# Fitting a minibinder to a head-tail adaptor protein

The surface covered by this minibinder was built around beta strands, where exposed leucine, valine and isoleucine side chains lay among positively charged arginines. Beside them were a loop near the start of the chain and a stretch of helix. The patch belonged to the target, a head-tail adaptor protein from unclassified Muribaculaceae.

Target sequence: MKAGNLKPLLRVYRPVHTTDPGTGADRTVWERGRVILAERVRHTSTARVENRELFTDYRAEYRLRIQHRLTDTMRVEDTATGTLYAIVGIFPDPANGMLRISCERVND

Starting binder, 92 residues: SLSLKELAEKIVERLEDKLSIKGIRRVIREFSDYFKLRGNDSDYIELYSVEGDVLAAMSIEDGRIQIDPNEGDPEIMAFLLELGRKINEKYR

The binder's strands and connecting loops met this surface. Its Y44, V54 and A57 covered the hydrophobic patch formed by target L9, V35 and L37, while its acidic D43, E61 and D62 paired with target arginines.

All structures and effects on binding described here were computed, not measured. Each design was made from the best one so far, called the parent, and every mutation was in the binder.

## The binder's strands and their surroundings

The first design combined E61->R, N70->H and M77->A, and predicted affinity decreased sharply. In the parent, E61 on the second strand formed salt bridges with target R14 and R34, loop residue N70 rested against target L37, and helical M77 had no lasting contact. The variant could not be placed reliably on the target. Putting an arginine among arginines was a plausible cause, although that mutation was not isolated.

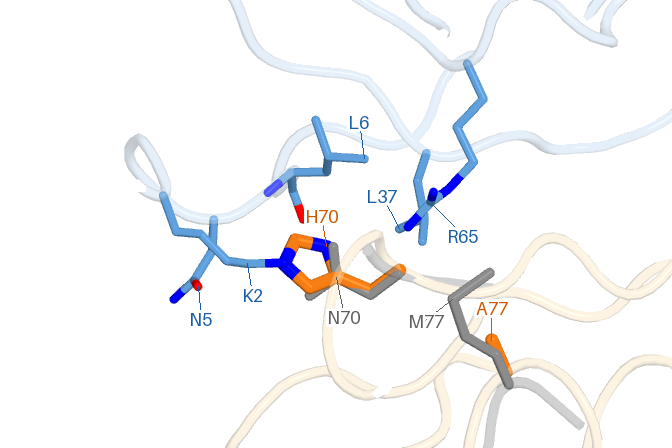
N70->H and M77->A on the parent's pose, with old side chains in gray, new ones in orange and target residues, including L6, L37 and R65, in blue. Here and below, any dashes link polar atoms that lie close in one sampled model; the text follows the consensus of the predictions, so the two can differ.

With E46->W, A57->L and E61->Q, the design was expected to be a much weaker binder. E46, on the binder's first strand, had touched target L9, and A57 on the second had sat against target V35 and L37. No convincing arrangement emerged afterward. Crowding at the hydrophobic patch or the loss of charge at position 61 could have been responsible.

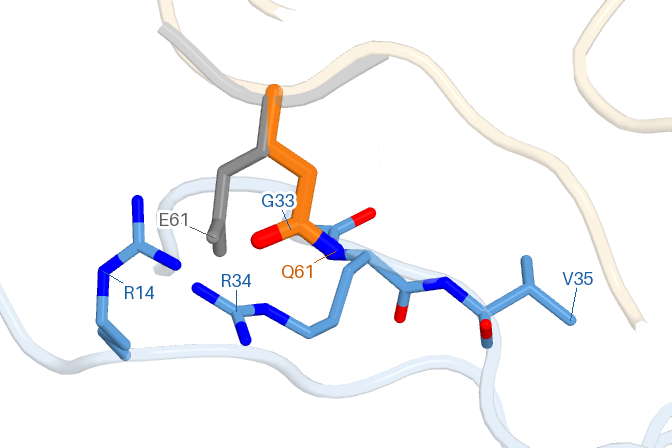
E61->Q on the parent's pose, beside target R14, G33, R34 and V35.

Next came G39->K, Q66->I and I67->V, and computed binding went up by a wide margin. Only position 66, on the third strand, touched the target steadily, meeting its R34 before and after. Isoleucine suits strands and may have offered a better surface for the arginine's hydrocarbon stem, but no single mutation could be credited. Elsewhere, binder V54 reached target P8 and binder N70 gained a hydrogen bond to the backbone of target L6, while binder D62 lost its salt bridge to target R14. All three mutations were carried forward.

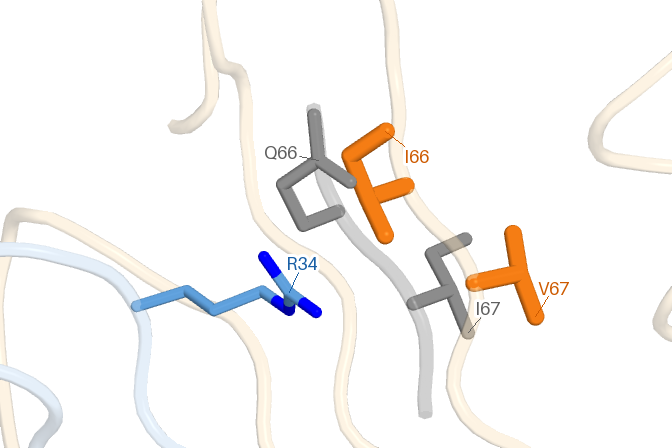
Q66->I and I67->V with target R34.

A56->G, in the second strand, was expected to hurt. Both residues only grazed target L37, but binder A57 lost its contact with that leucine, binder E61 its hydrogen bond to the backbone of target R34, and binder D68 its salt bridge to target R65. Glycine's flexibility may have loosened the sheet.

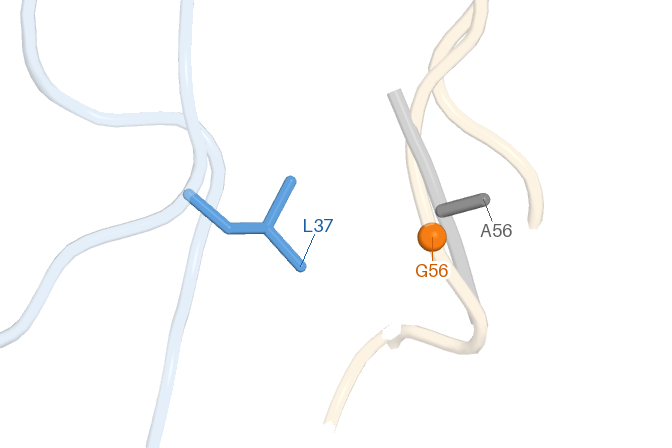
A56->G near target L37.

## The loop after the third strand, and outlying positions

E71->L left predicted affinity about the same. The loop glutamate had formed a salt bridge with target R63 and a hydrogen bond to the backbone of target N5. Leucine gave these up and lay against target R65 and M98, keeping a backbone-to-backbone hydrogen bond with target G4. The new packing apparently offset the lost polar contacts, and the parent kept E71.

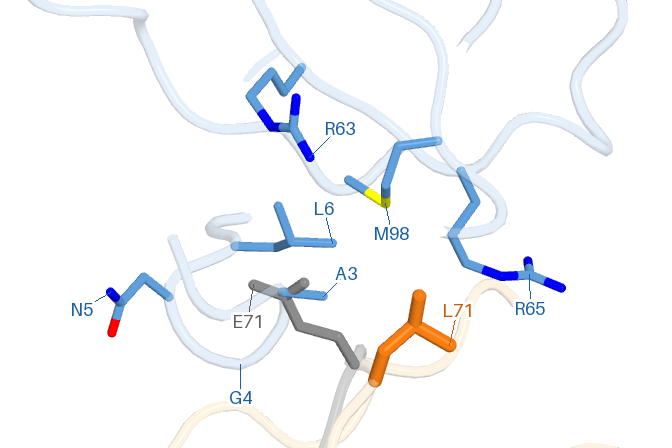
E71->L among target G4, N5, R63, R65 and M98.

After R29->E, computed binding was essentially unchanged. Neither residue at this site in the binder's second helix made lasting contact with the target, which probably explained why a charge reversal mattered so little. It was not kept.

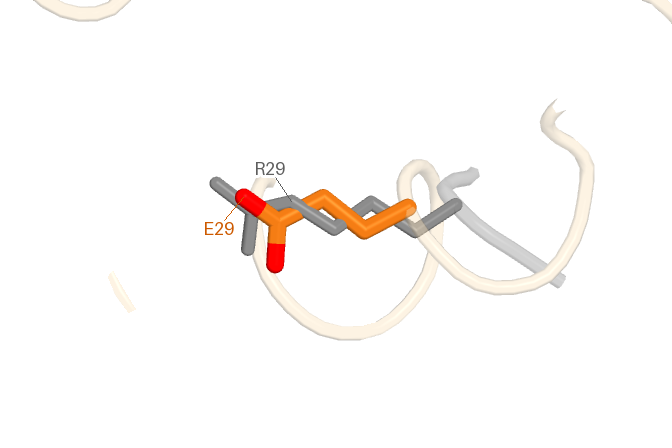
R29->E, with no target residue close enough to draw.

When D41->G, S49->K and E71->M were combined, the modelled interface deteriorated badly. Methionine lost the salt bridge to target R63, kept the backbone bond to target G4 and touched target A3 and R65. The other two loop sites contributed little directly: position 41 had no steady contact, and position 49 lost only a glancing one with target M1. Since leucine had made a similar trade harmlessly, the contacts did not explain the drop.

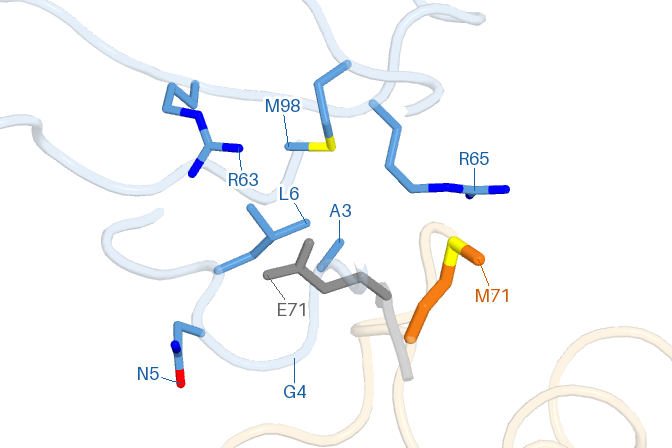
E71->M with target A3, G4, R63 and R65.

## The hydrophobic patch and its polar border

E46->L was expected to make a stronger binder. In this parent, the first-strand glutamate lay against target P8, whereas leucine met target L9 and the binder shifted. Binder Y44 gained contact with target L9, and binder S59 with target V35, although a few other contacts lapsed. A nonpolar side chain probably suited this greasy patch better than a charge did. This design became the parent.

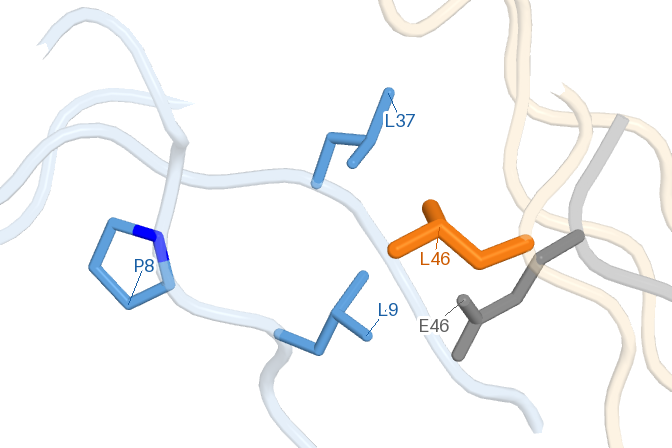
E46->L beside target P8, L9 and L37.

Together, D62->S, D68->T and P69->E sent computed binding far down. Binder D62 had paired with target R14 in the new parent, and P69 had leaned on target R65. On the third strand, D68 had made a salt bridge to target R65 and hydrogen bonds to target H68 and the backbone of target L37. Disrupting this network was a likely cost, but the variant's position was too uncertain to assign new contacts.

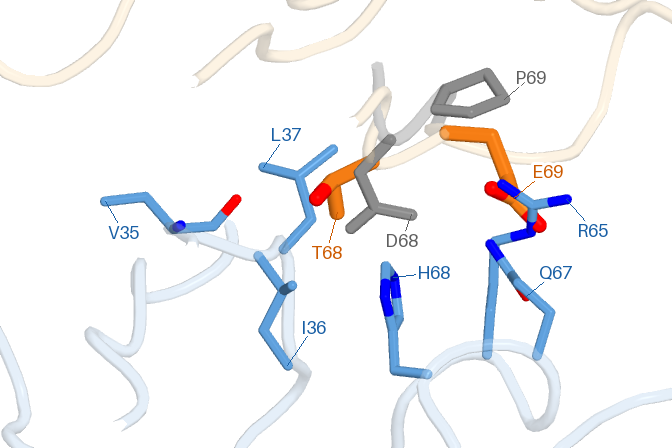
D68->T and P69->E on the parent's pose, near target I36, L37, R65 and H68.

The design carrying L46->W, V54->W and E61->D was expected to be a far weaker binder, and it had no dependable placement. Binder L46 and V54 had covered target L9 and L37, where tryptophans may have been too bulky. Aspartate preserved the charge at position 61 but may have lacked the reach to bridge target R14 and R34.

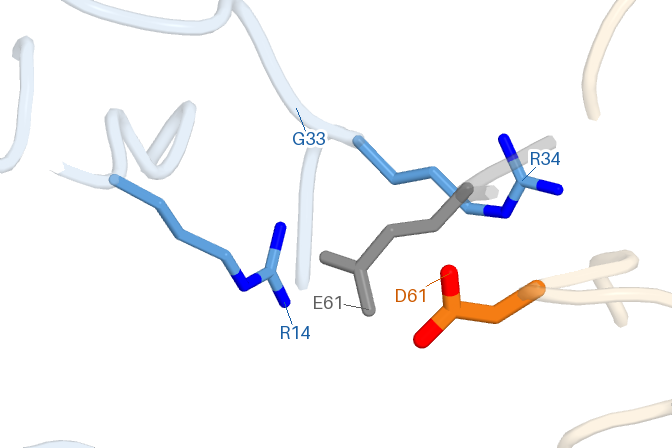
E61->D with target R14, G33 and R34.

For A57->R, E61->R and D68->N, predicted affinity decreased steeply. These mutations replaced a small residue against target L37 and removed the acids paired with target R14, R34 and R65. No clear binding mode remained, consistent with making the binder more positive opposite an already positive surface.

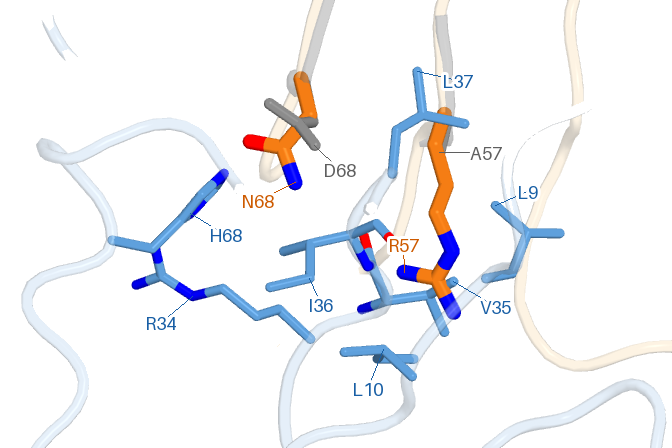
D68->N and A57->R on the parent's pose, with target L9, V35, L37 and H68.

S59->Y, D62->W and N70->W were expected to hurt greatly. On the second strand, S59 had hydrogen-bonded to the backbone of target V35. In the loops, D62 had paired with target R14, and N70 had hydrogen-bonded to target K7. Large aromatic rings may not have fitted these close polar sites, and the variant's location was unresolved.

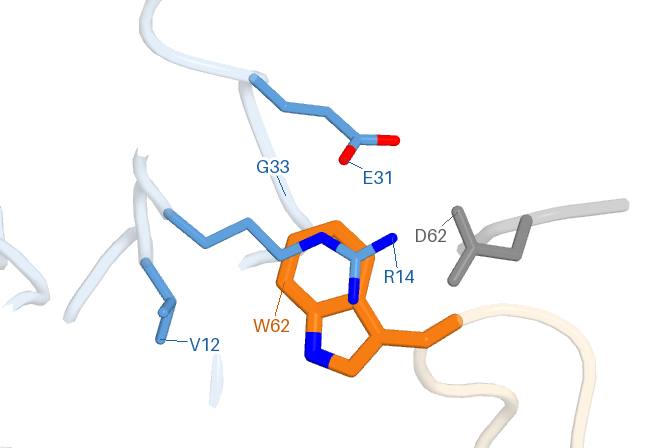
D62->W near target V12, R14, E31 and G33.

## Across the face of the sheet

With Y44->F, I66->W and E71->I, the modelled interface deteriorated. Phenylalanine still covered target L9 and V35, and tryptophan still met target R34. Position 71 went from brushing target K7 to resting on target R65 and M98. With packing retained or added, the contacts offered no clear reason.

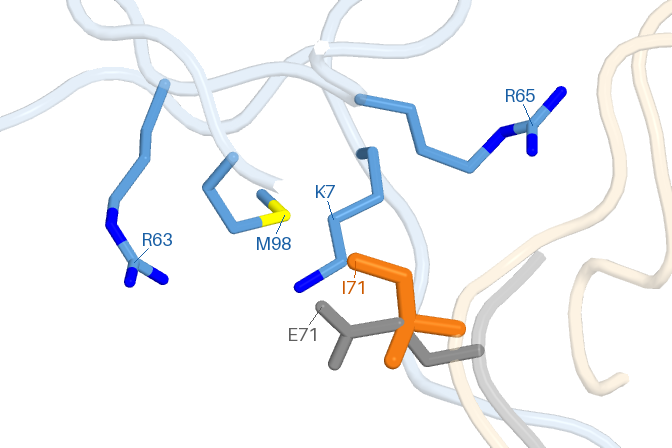
E71->I among target K7, R63, R65 and M98.

A57->S alone brought a large decrease in predicted affinity. Alanine had fitted against target L37, while serine only skimmed target V35 and L37. The binder shifted, and its S59 lost the hydrogen bond to the backbone of target V35. A hydroxyl was probably poorly accommodated on this nonpolar surface, and a new salt bridge from binder D41 to target R11 did not compensate.

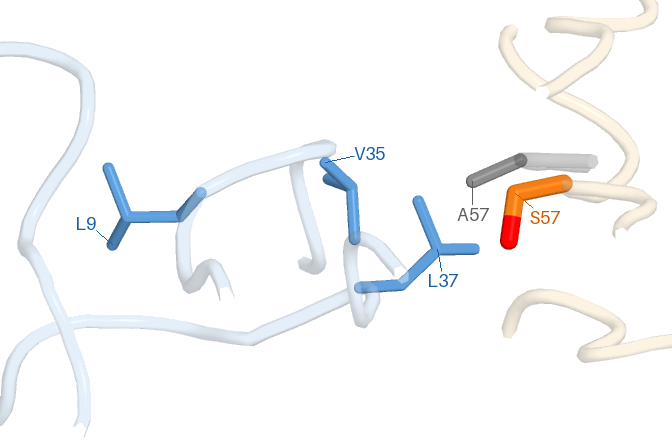
A57->S facing target L9, V35 and L37.

Following Y44->T, P69->W and N70->I, computed binding went down sharply. Threonine hydrogen-bonded to the backbone of target V35 but no longer reached target L9. Tryptophan stayed against target R65, and isoleucine exchanged contacts with target K7 and L37 for one with target L6. The binder moved, breaking the links from its D43 to target R32 and its S59 to target V35, losses that may have outweighed the gains.

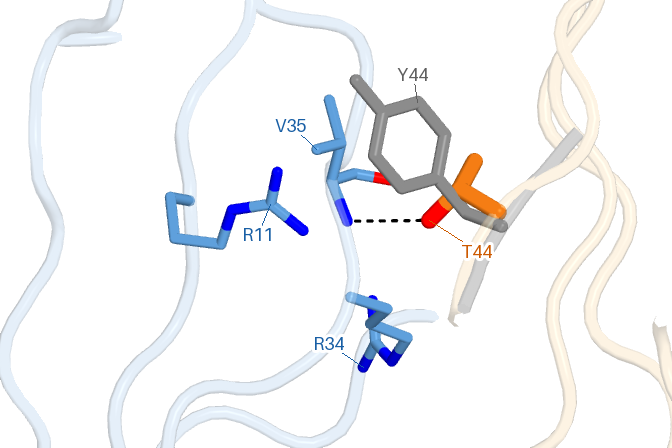
Y44->T with target R11, R34 and V35, the parent overlaid on the new pose.

E61->G was expected to give a much weaker binder. Glutamate had formed salt bridges with target R14 and R34 and a hydrogen bond to the latter's backbone, whereas glycine held no lasting contact. This single mutation pointed to E61 as an anchor, although glycine may also have destabilized the strand.

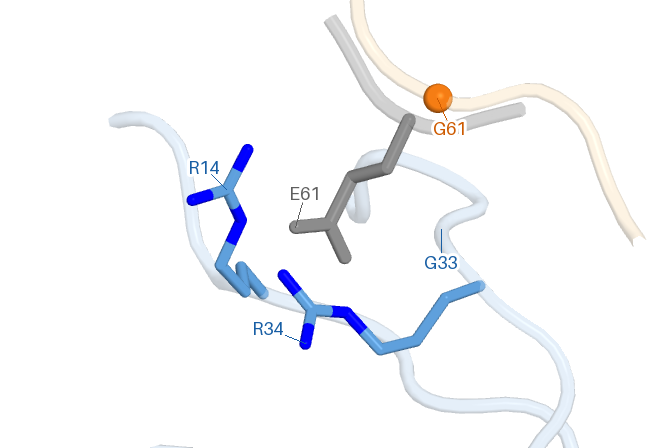
E61->G beside target R14, G33 and R34.

## The interface as a whole

The best design carried G39->K, E46->L, Q66->I and I67->V, and it was expected to be a far stronger binder than the starting one.

Final sequence: SLSLKELAEKIVERLEDKLSIKGIRRVIREFSDYFKLRKNDSDYILLYSVEGDVLAAMSIEDGRIIVDPNEGDPEIMAFLLELGRKINEKYR

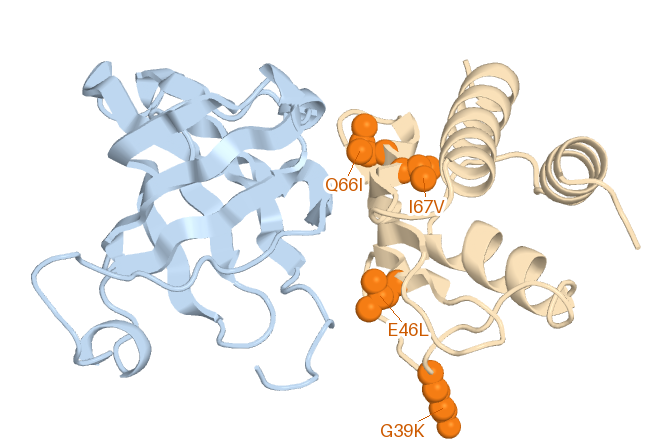
The final complex, with the target in pale blue, the binder in pale orange and the mutated side chains as orange spheres.

The predictions favored a closely fitted hydrophobic center over target L9, V35 and L37, supplied by binder Y44, L46, V54 and A57. Leucine was preferred to glutamate at position 46, and alanine to serine at 57. Binder I66 against target R34 was also favored, though only as part of a group.

Around that center, they favored acids facing the target's arginines, especially glutamate at binder position 61, since every design that replaced it fared far worse. The best model also retained salt bridges from binder D43, D62 and D68 and hydrogen bonds from S59 and N70, none of which was tested alone. Binder positions 29 and 71 each tolerated a substitution. The predictions argued against glycine in the second strand and, less certainly because the mutations came in groups, against added positive charge or oversized side chains on the contact face.